Minibinder design against an FeS cluster biogenesis domain-containing protein

The target is an FeS cluster biogenesis domain-containing protein from a Bacteroidales bacterium.

Target sequence: MENHSTKTGGFRVSDQAAEKFKEIIDSMEERPAGVRIYNASGCCGASVQMELAEGLRPGEMEVDVEGVPFFVASDFLPELSPVTIDFTDGGFRLLGFHKSEGCCGGH

Starting binder sequence: GLEFSVRKSRNLVMVSVFIDDLERPVTVEVRLRLKDGRTPTINFKQDPDGNPVMILFQGVDPDDVRSVTVRVRPN

Modelled complex:
């Protein structure tokens, strides 16, 4: 079995996380288009959040990782490049994520 | 400081947890209180490195949830 889909750029998703995302998507009565990853709380982005997405929004890119469609704002996607998304202990974790400086003026 | 948010979809409750200024590993307890009295609970460890965490309660109807409690305790 060759699995050499050489995915240039972008974040990674572990097998466990990919399986869990697919389970979630398939469990919804109205199937979402995928998973959105975004910087919560606007410009003071203290944390990364995920939500089920109904479709692409302006300024977003669709990225398919391990068979899961993700929607990520184009200006946020580079911050995810070192990230691996994993699922453990009942929750998703973003391994390798580093908070960006970018709060609007010292709030 | 401790921040959390709750996202609800049919048969799914998601609780995103973020802890600012963490100096030591902690255990974060996320507990739902359901209308029938059950309290599904998930505990996870949060390291000072600050990896974002999103906790999932699958098979829980959001309309059955009365409250969400997040508690932080030292390991």
């Amino acid at each position: 079995m060759e699995n050499h889909s050489t995915k240039t750029g972008g974040f990674r998703v572990s097998d466990q996380a990919a399986e869990k995302f697919k389970e979630i998507i398939d469990s919804m009565e109205e199937r979402p288009a995928g998973v959105r990853i975004y910087n919560a709380s606007g410009c003071c982005g203290a944390s990364v959040q995920m939500e089920l997405a109904e479709g692409l929004r302006p300024g977003e890119m669709e990225v398919d990782v391990e068979g899961v469609p993700f929607f990520v704002a184009s200006d946020f996607l580079p911050e995810l490049s070192p990230v691996t998304i994993d699922f453990t202990d009942g929750g998703f974790r973003l391994l390798g994520f580093h908070k960006s400086e970018g709060c609007c003026g010292g709030h | 400081g401790l921040e959390f948010s709750v996202r609800k979809s049919r048969n799914l409750v998601m609780v995103s947890v973020f802890i600012d200024d963490l100096e030591r590993p902690v255990t974060v307890e996320v507990r739902l209180r359901l209308k029938d009295g059950r309290t599904p609970t998930i505990n996870f460890k949060q390291d000072p490195d600050g990896n974002p965490v999103m906790i999932l309660f699958q098979g829980v109807d959001p309309d059955d949830v009365r409250s969400v409690t997040v508690r932080v305790r030292p390991n």

All structures here are computer models, and the effects on binding are predicted from them rather than measured.

1. F18I is predicted to bind about as well as the starting design, which remains the template. On binder strand 2, F18 rests against target A46 and S47, whereas isoleucine only grazes these and K99. Binder V53 picks up a contact with target R93. The aromatic ring seems to contribute little here.

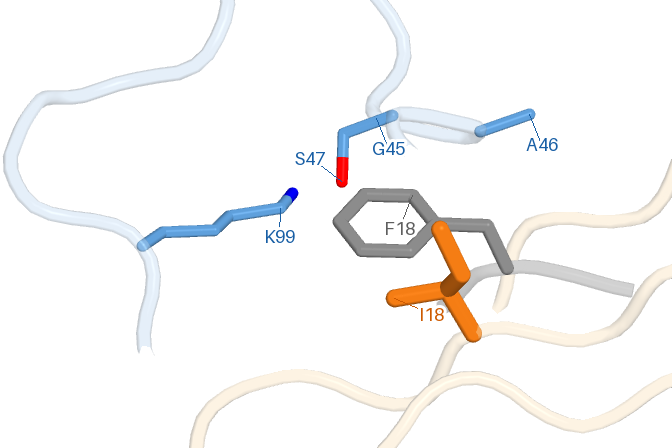
F18I near target A46, S47 and K99, with the old side chain in gray, the new one in orange and target residues in blue. Only one of the repeated predictions is pictured each time, with dashes for its possible hydrogen bonds; the text counts only contacts that most of the models share.

2. R7K/L56R underperforms badly in silico and is dropped. In the template, R7 on strand 1 forms a salt bridge with target E51, while L56 on strand 5 lies against the target helix at K20 and I24. The variant cannot be placed reliably. Lysine keeps the charge, so an arginine beside target K20 and I24 is the likelier problem, though this design cannot separate the mutations.

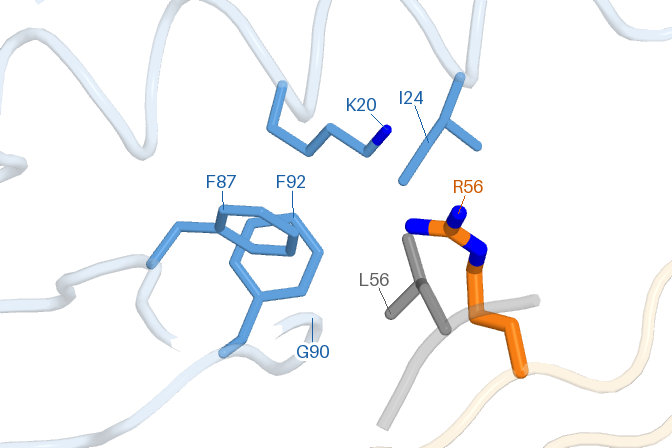
L56R with target K20, I24, F87, G90 and F92.

3. M54F is expected to enhance affinity and becomes the template. On strand 5, methionine contacts target M50 and F92. Phenylalanine keeps both, along with the backbone hydrogen bond to F92, and also reaches V48, Q49 and L94. A broad, rigid ring probably fills this largely hydrophobic surface better. Binder E3, M14 and V53 gain contacts too, while R10 loses its salt bridge to target E29.

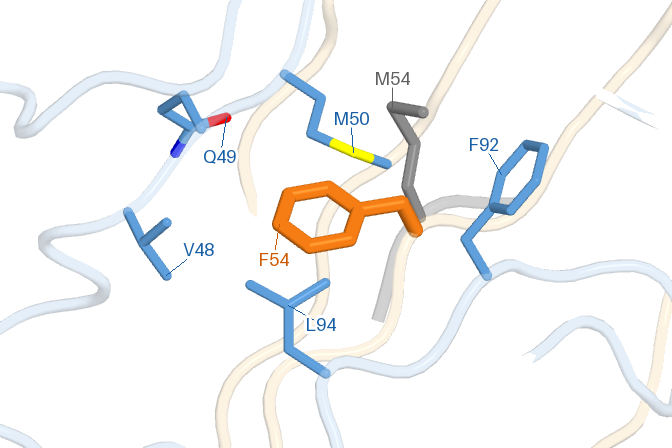
M54F among target V48, Q49, M50, F92 and L94.

4. With S9V/Q58Y, the binder is predicted to bind much worse, and neither mutation is kept. Valine on strand 1 adds contacts with target M28 and L52. Tyrosine on strand 5 leans on target I24 but gives up the hydrogen bond from Q58 to target K20. Binder L56 also leaves K20, and P52 loses its side-chain contact with target L94. The added bulk may unsettle the fit, but either mutation could be responsible.

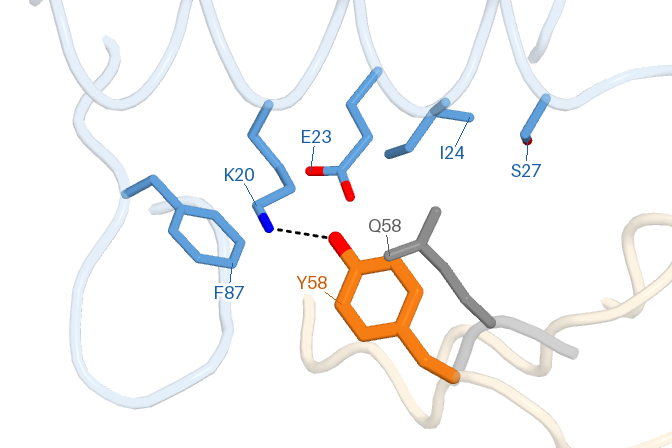
Q58Y beside target K20, E23, I24, S27 and F87.

5. R7T leaves predicted affinity essentially unchanged, so the template keeps its arginine. In this template, R7 hydrogen-bonds to target Y38 and lies along Q49. The shorter threonine contacts target E51 instead, and binder L56 loses touch with target F87. In this setting the exchange has no evident cost.

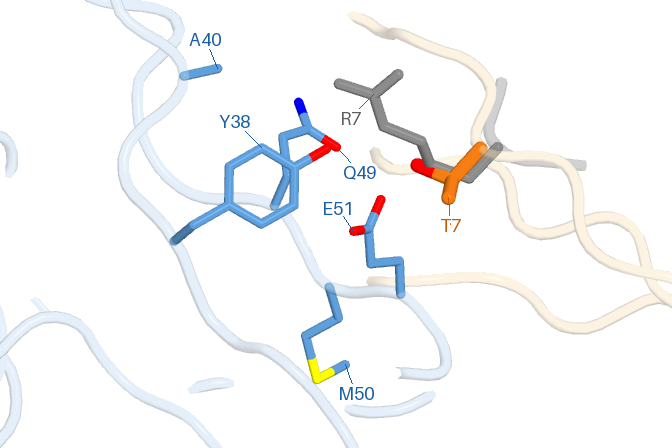
R7T with target Y38, Q49, M50 and E51.

6. L12T underperforms in silico and is not carried forward. Leucine on strand 2 makes a hydrophobic contact with target L52, whereas threonine merely brushes M28. A short, partly polar side chain probably covers this nonpolar patch less well.

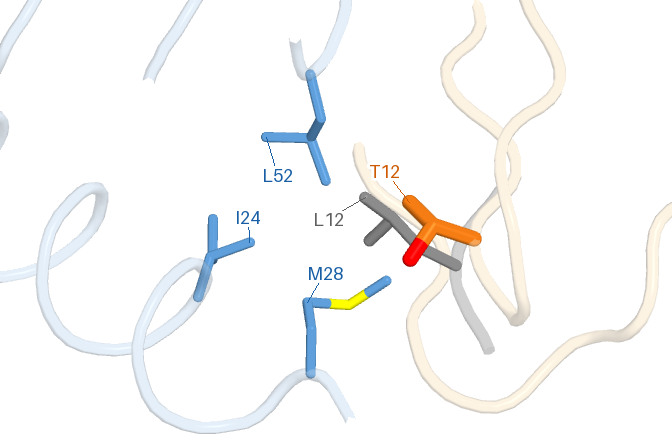
L12T near target I24, M28 and L52.

7. L12N is predicted to bind worse, and leucine stays. Asparagine only skims target M28 and L52, while binder E3 and L56 lose contacts with target A46 and K20, respectively. Asparagine is close to leucine in shape but polar, so together with L12T it suggests that this position needs a hydrophobic side chain.

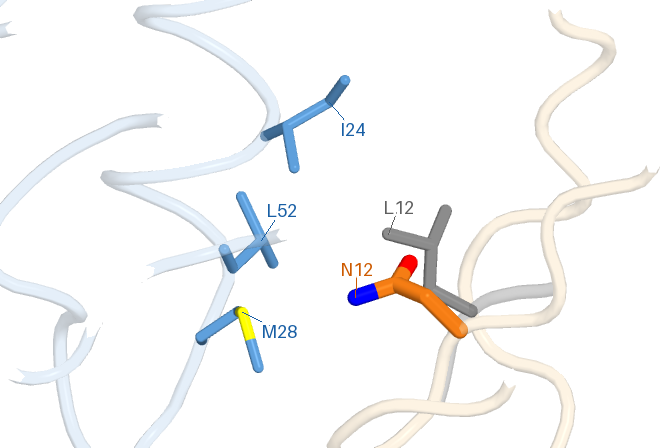
L12N near target I24, M28 and L52.

8. S5N/L56A is expected to reduce affinity and is set aside. On strand 1, asparagine still touches target Q49 but lacks the serine's hydrogen bond to it. Alanine gives up the packing of L56 against target K20, I24 and F87, and the backbone hydrogen bond to G90 goes too. Binder L12 and Q58 gain contacts with target I24, apparently without making up the difference. Either mutation could account for the decline.

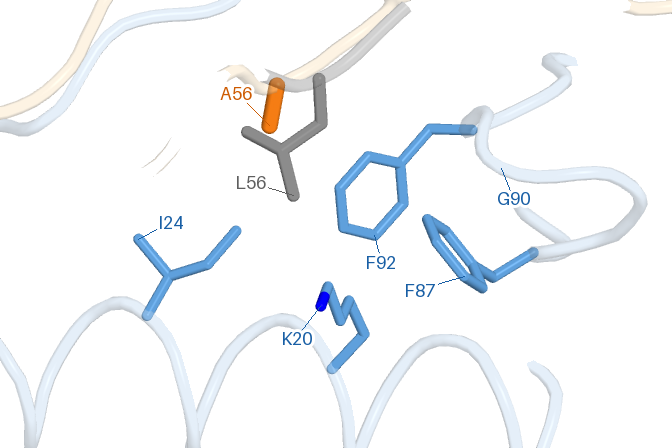
L56A with target K20, I24, F87, G90 and F92.

9. For Q46F, the prediction is worse binding, so the template is unchanged. Glutamine on strand 4 lies just within reach of target R93, and phenylalanine finds no stable partner. Binder D47 gains a salt bridge to R93 and F44 meets target G91, but binder N51 loses target L94 and L95. The cost may be indirect, through a shift of the neighboring binder loop.

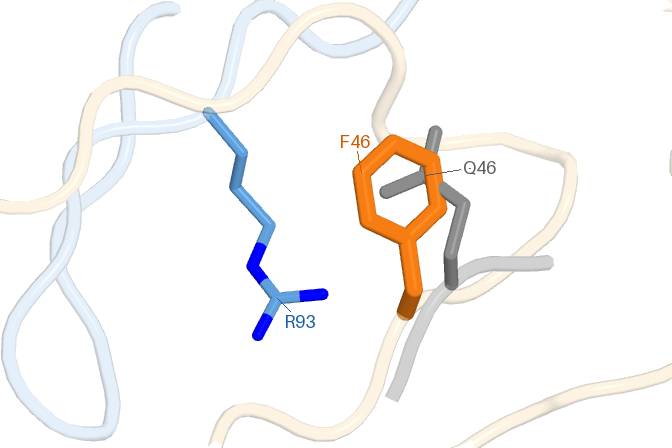
Q46F near target R93.

10. R10G outperforms the template in silico and replaces it. This loop arginine forms a salt bridge with target E30, while glycine hardly reaches M28. Hydrogen bonds from binder E3 and N51 to the target backbone also disappear, so the contacts do not explain the gain. Glycine may ease the turn between strands 1 and 2, and an exposed salt bridge is often worth little.

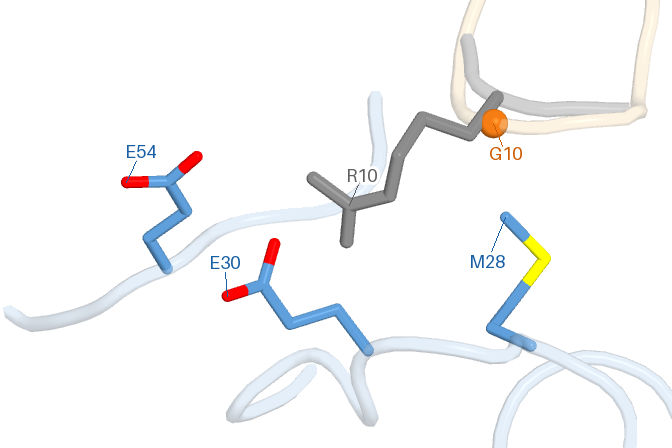
R10G near target M28, E30 and E54.

11. N51L is expected to reduce affinity and is not adopted. In the loop before strand 5, asparagine sits against target L94 and L95, whereas leucine turns to F97. Its binder neighbor P52 loses both its contact with F97 and its backbone hydrogen bond to L94. Loosening this end of the strand pairing may outweigh the new hydrophobic contact.

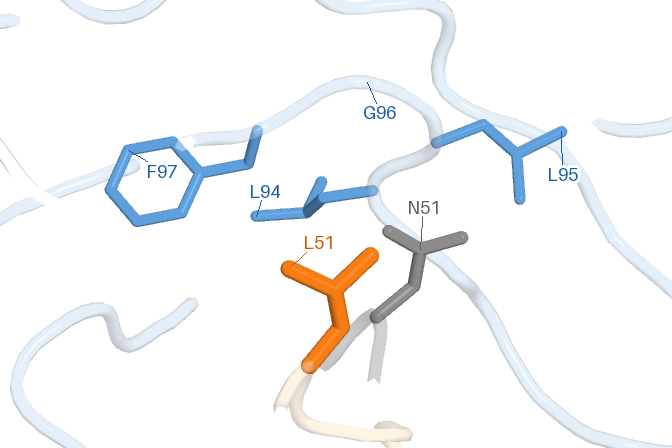
N51L with target L94, L95, G96 and F97.

12. F44Y/N51L is predicted to bind better, and both mutations enter the template. On strand 4, tyrosine touches target D89 and R93 as lightly as phenylalanine does. L51 now only grazes target L94 and F97, and binder P52 keeps its backbone bond. Binder Q46 takes over from K45 in hydrogen-bonding to target R93, while D49 and R7 gain contacts with target L95 and Q49. Comparison with design 11 shows that F44Y makes the difference when L51 is present, perhaps indirectly, but F44Y is not tested alone.

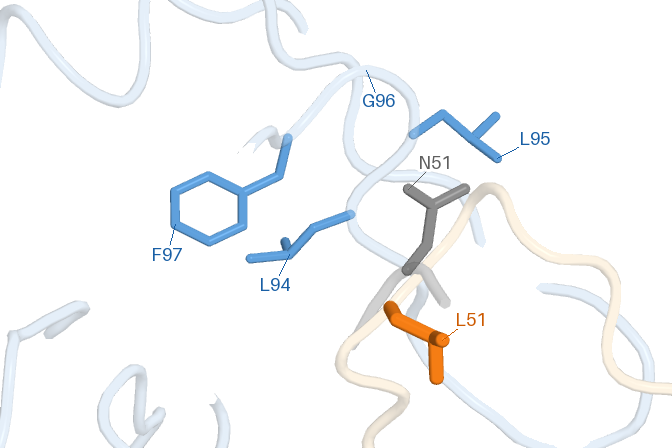
N51L, from the double mutant, with target L94, L95, G96 and F97.

13. R7T on this template is predicted to bind far worse and is discarded. Threonine loses the arginine's hydrogen bond to target Y38 and makes only glancing contact with Q49, M50 and E51. Binder L12, Q46 and D49 also lose contacts with target M28, R93 and L95, respectively. The same mutation is neutral in design 5, so the present pose may depend more on R7, although the arginine's own contacts do not show why.

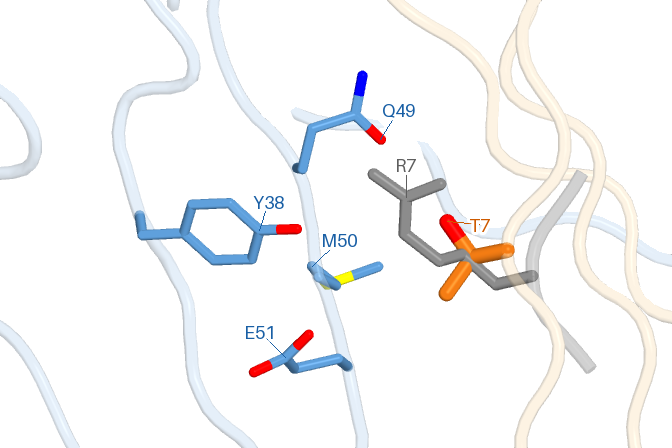
R7T with target Y38, Q49, M50 and E51.

14. Y44V underperforms in silico, and tyrosine is retained. Valine makes firmer contact with target D89, and binder K45 and G50 gain backbone hydrogen bonds to the target. However, binder L56 loses target K20 and F87, and L12 loses M28. Tyrosine may therefore matter more for how the binder sits than for what it touches.

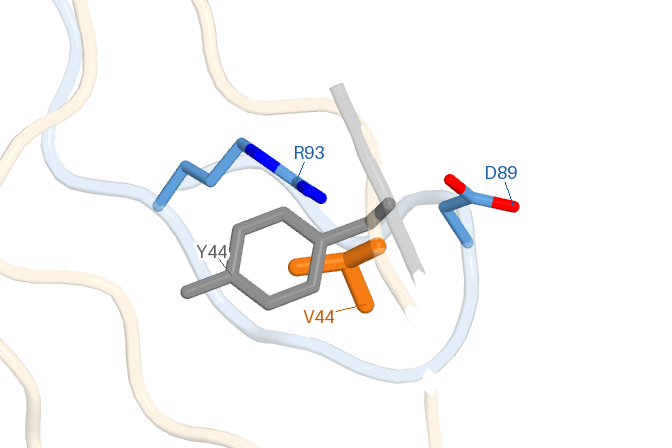
Y44V near target D89 and R93.

15. R7M is expected to reduce affinity sharply, leaving the template as it is. Methionine is long but lacks the guanidinium group, and it lies against target E51 instead of engaging Y38 and Q49. Binder L12 loses target M28, and P52 loses its backbone bond to L94. On this template, arginine's reach and hydrogen bonding together seem to help hold the pose.

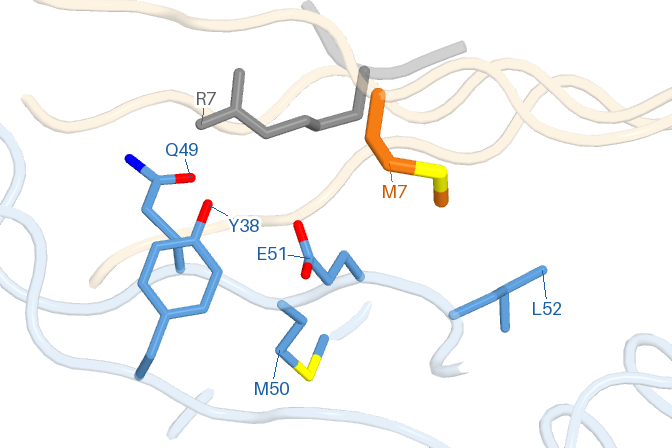
R7M with target Y38, Q49, M50, E51 and L52.

16. L56R is predicted to bind much worse and is dropped. Leucine nestles among target K20, I24 and F87, while the arginine variant has no dependable modelled pose. A long, charged side chain probably suits neither the hydrophobic surface nor the nearby lysine. This mutation alone could be enough to explain design 2.

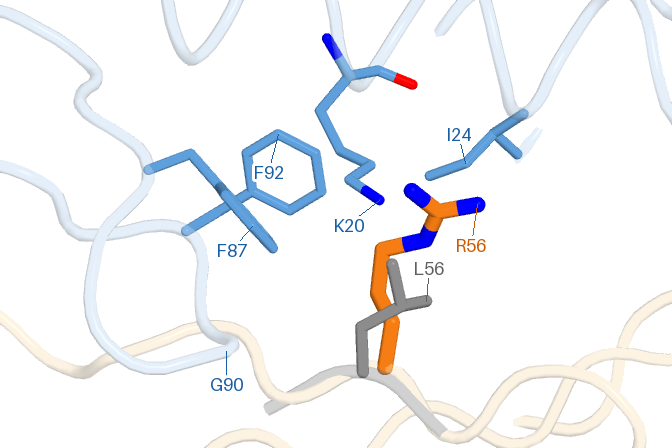
L56R laid onto the template's pose, with target K20, I24, F87, G90 and F92.

17. N11Q/D49L underperforms by a wide margin in silico, and both loop mutations are left behind. Position 11 merely trades a faint contact with target M28 for one with E29. D49 touches target L95 and hydrogen-bonds to the backbone of G96, whereas leucine holds no lasting contact. Binder Q46 and P52 also lose their hydrogen bonds to target R93 and L94. D49L is the likelier cause, but it is not isolated.

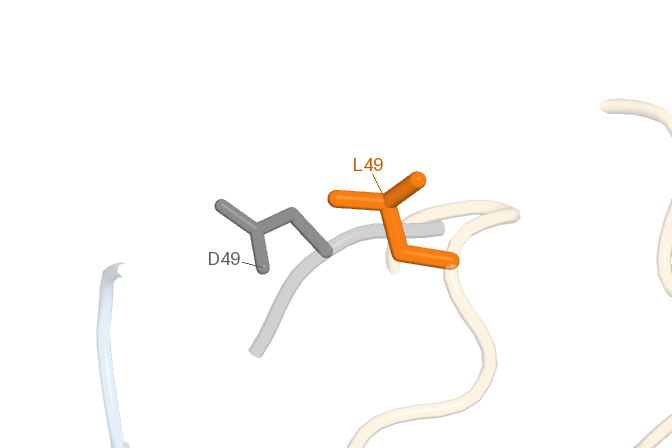
D49L, with the old binder laid onto the new pose and no target residue close enough to be drawn.

18. L56I is predicted to bind worse and is not kept. Isoleucine preserves the backbone bond to target G90 and the contact with I24, but exchanges K20 and F87 for F92. Binder S5 and R7 lose their interactions with target Q49, and L12 leaves M28. Since isoleucine is similarly hydrophobic, its branching near the backbone is probably the poorer fit.

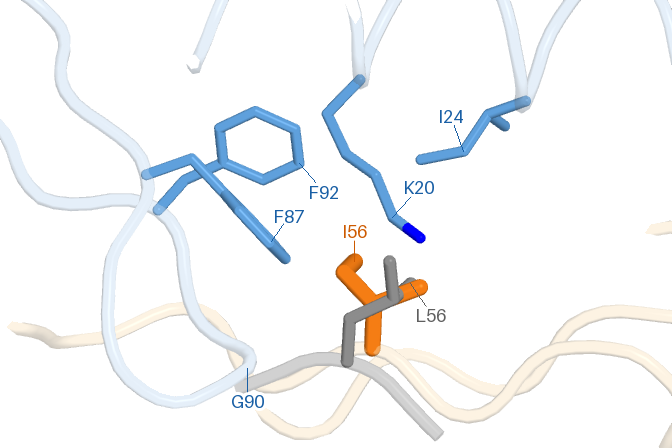
L56I with target K20, I24, F87, G90 and F92.

The best overall is design 12, which carries R10G/F44Y/N51L/M54F. It is predicted to bind far better than the starting design, and its interface is modelled with confidence.

Final binder sequence: GLEFSVRKSGNLVMVSVFIDDLERPVTVEVRLRLKDGRTPTINYKQDPDGLPVFILFQGVDPDDVRSVTVRVRPN

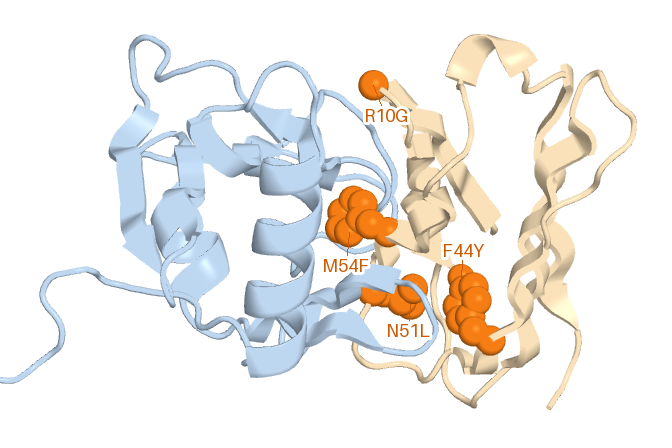
The final complex, with the target in pale blue, the binder in pale orange and the side chains that differ from the start as orange spheres.

The predictions favor a binder that pairs its backbone with target G90, F92 and L94, here through L56, F54 and P52. Along this stretch, position 54 does better with an aromatic ring spanning target V48, M50, F92 and L94. Position 56 prefers leucine against target K20, I24 and F87, and position 12 a hydrophobic side chain near target M28 and L52.

Polar contacts surround this core in the final model. Binder R7 hydrogen-bonds to target Y38, S5 and S16 to Q49, Q46 to R93, D49 to the G96 backbone, and Q58 to K20. Single mutations support keeping R7 on the final template and Q46 on an earlier one, while the evidence for the rest is less direct. Glycine at binder position 10 and tyrosine at 44, paired with L51, are favored despite making little contact.

The models argue against arginine or isoleucine at binder position 56, small polar residues at 12, phenylalanine at 46, valine at 44, and threonine or methionine at 7 in the final design. They also warn against assuming that a mutation behaves the same way once other positions have changed, as R7T and N51L show.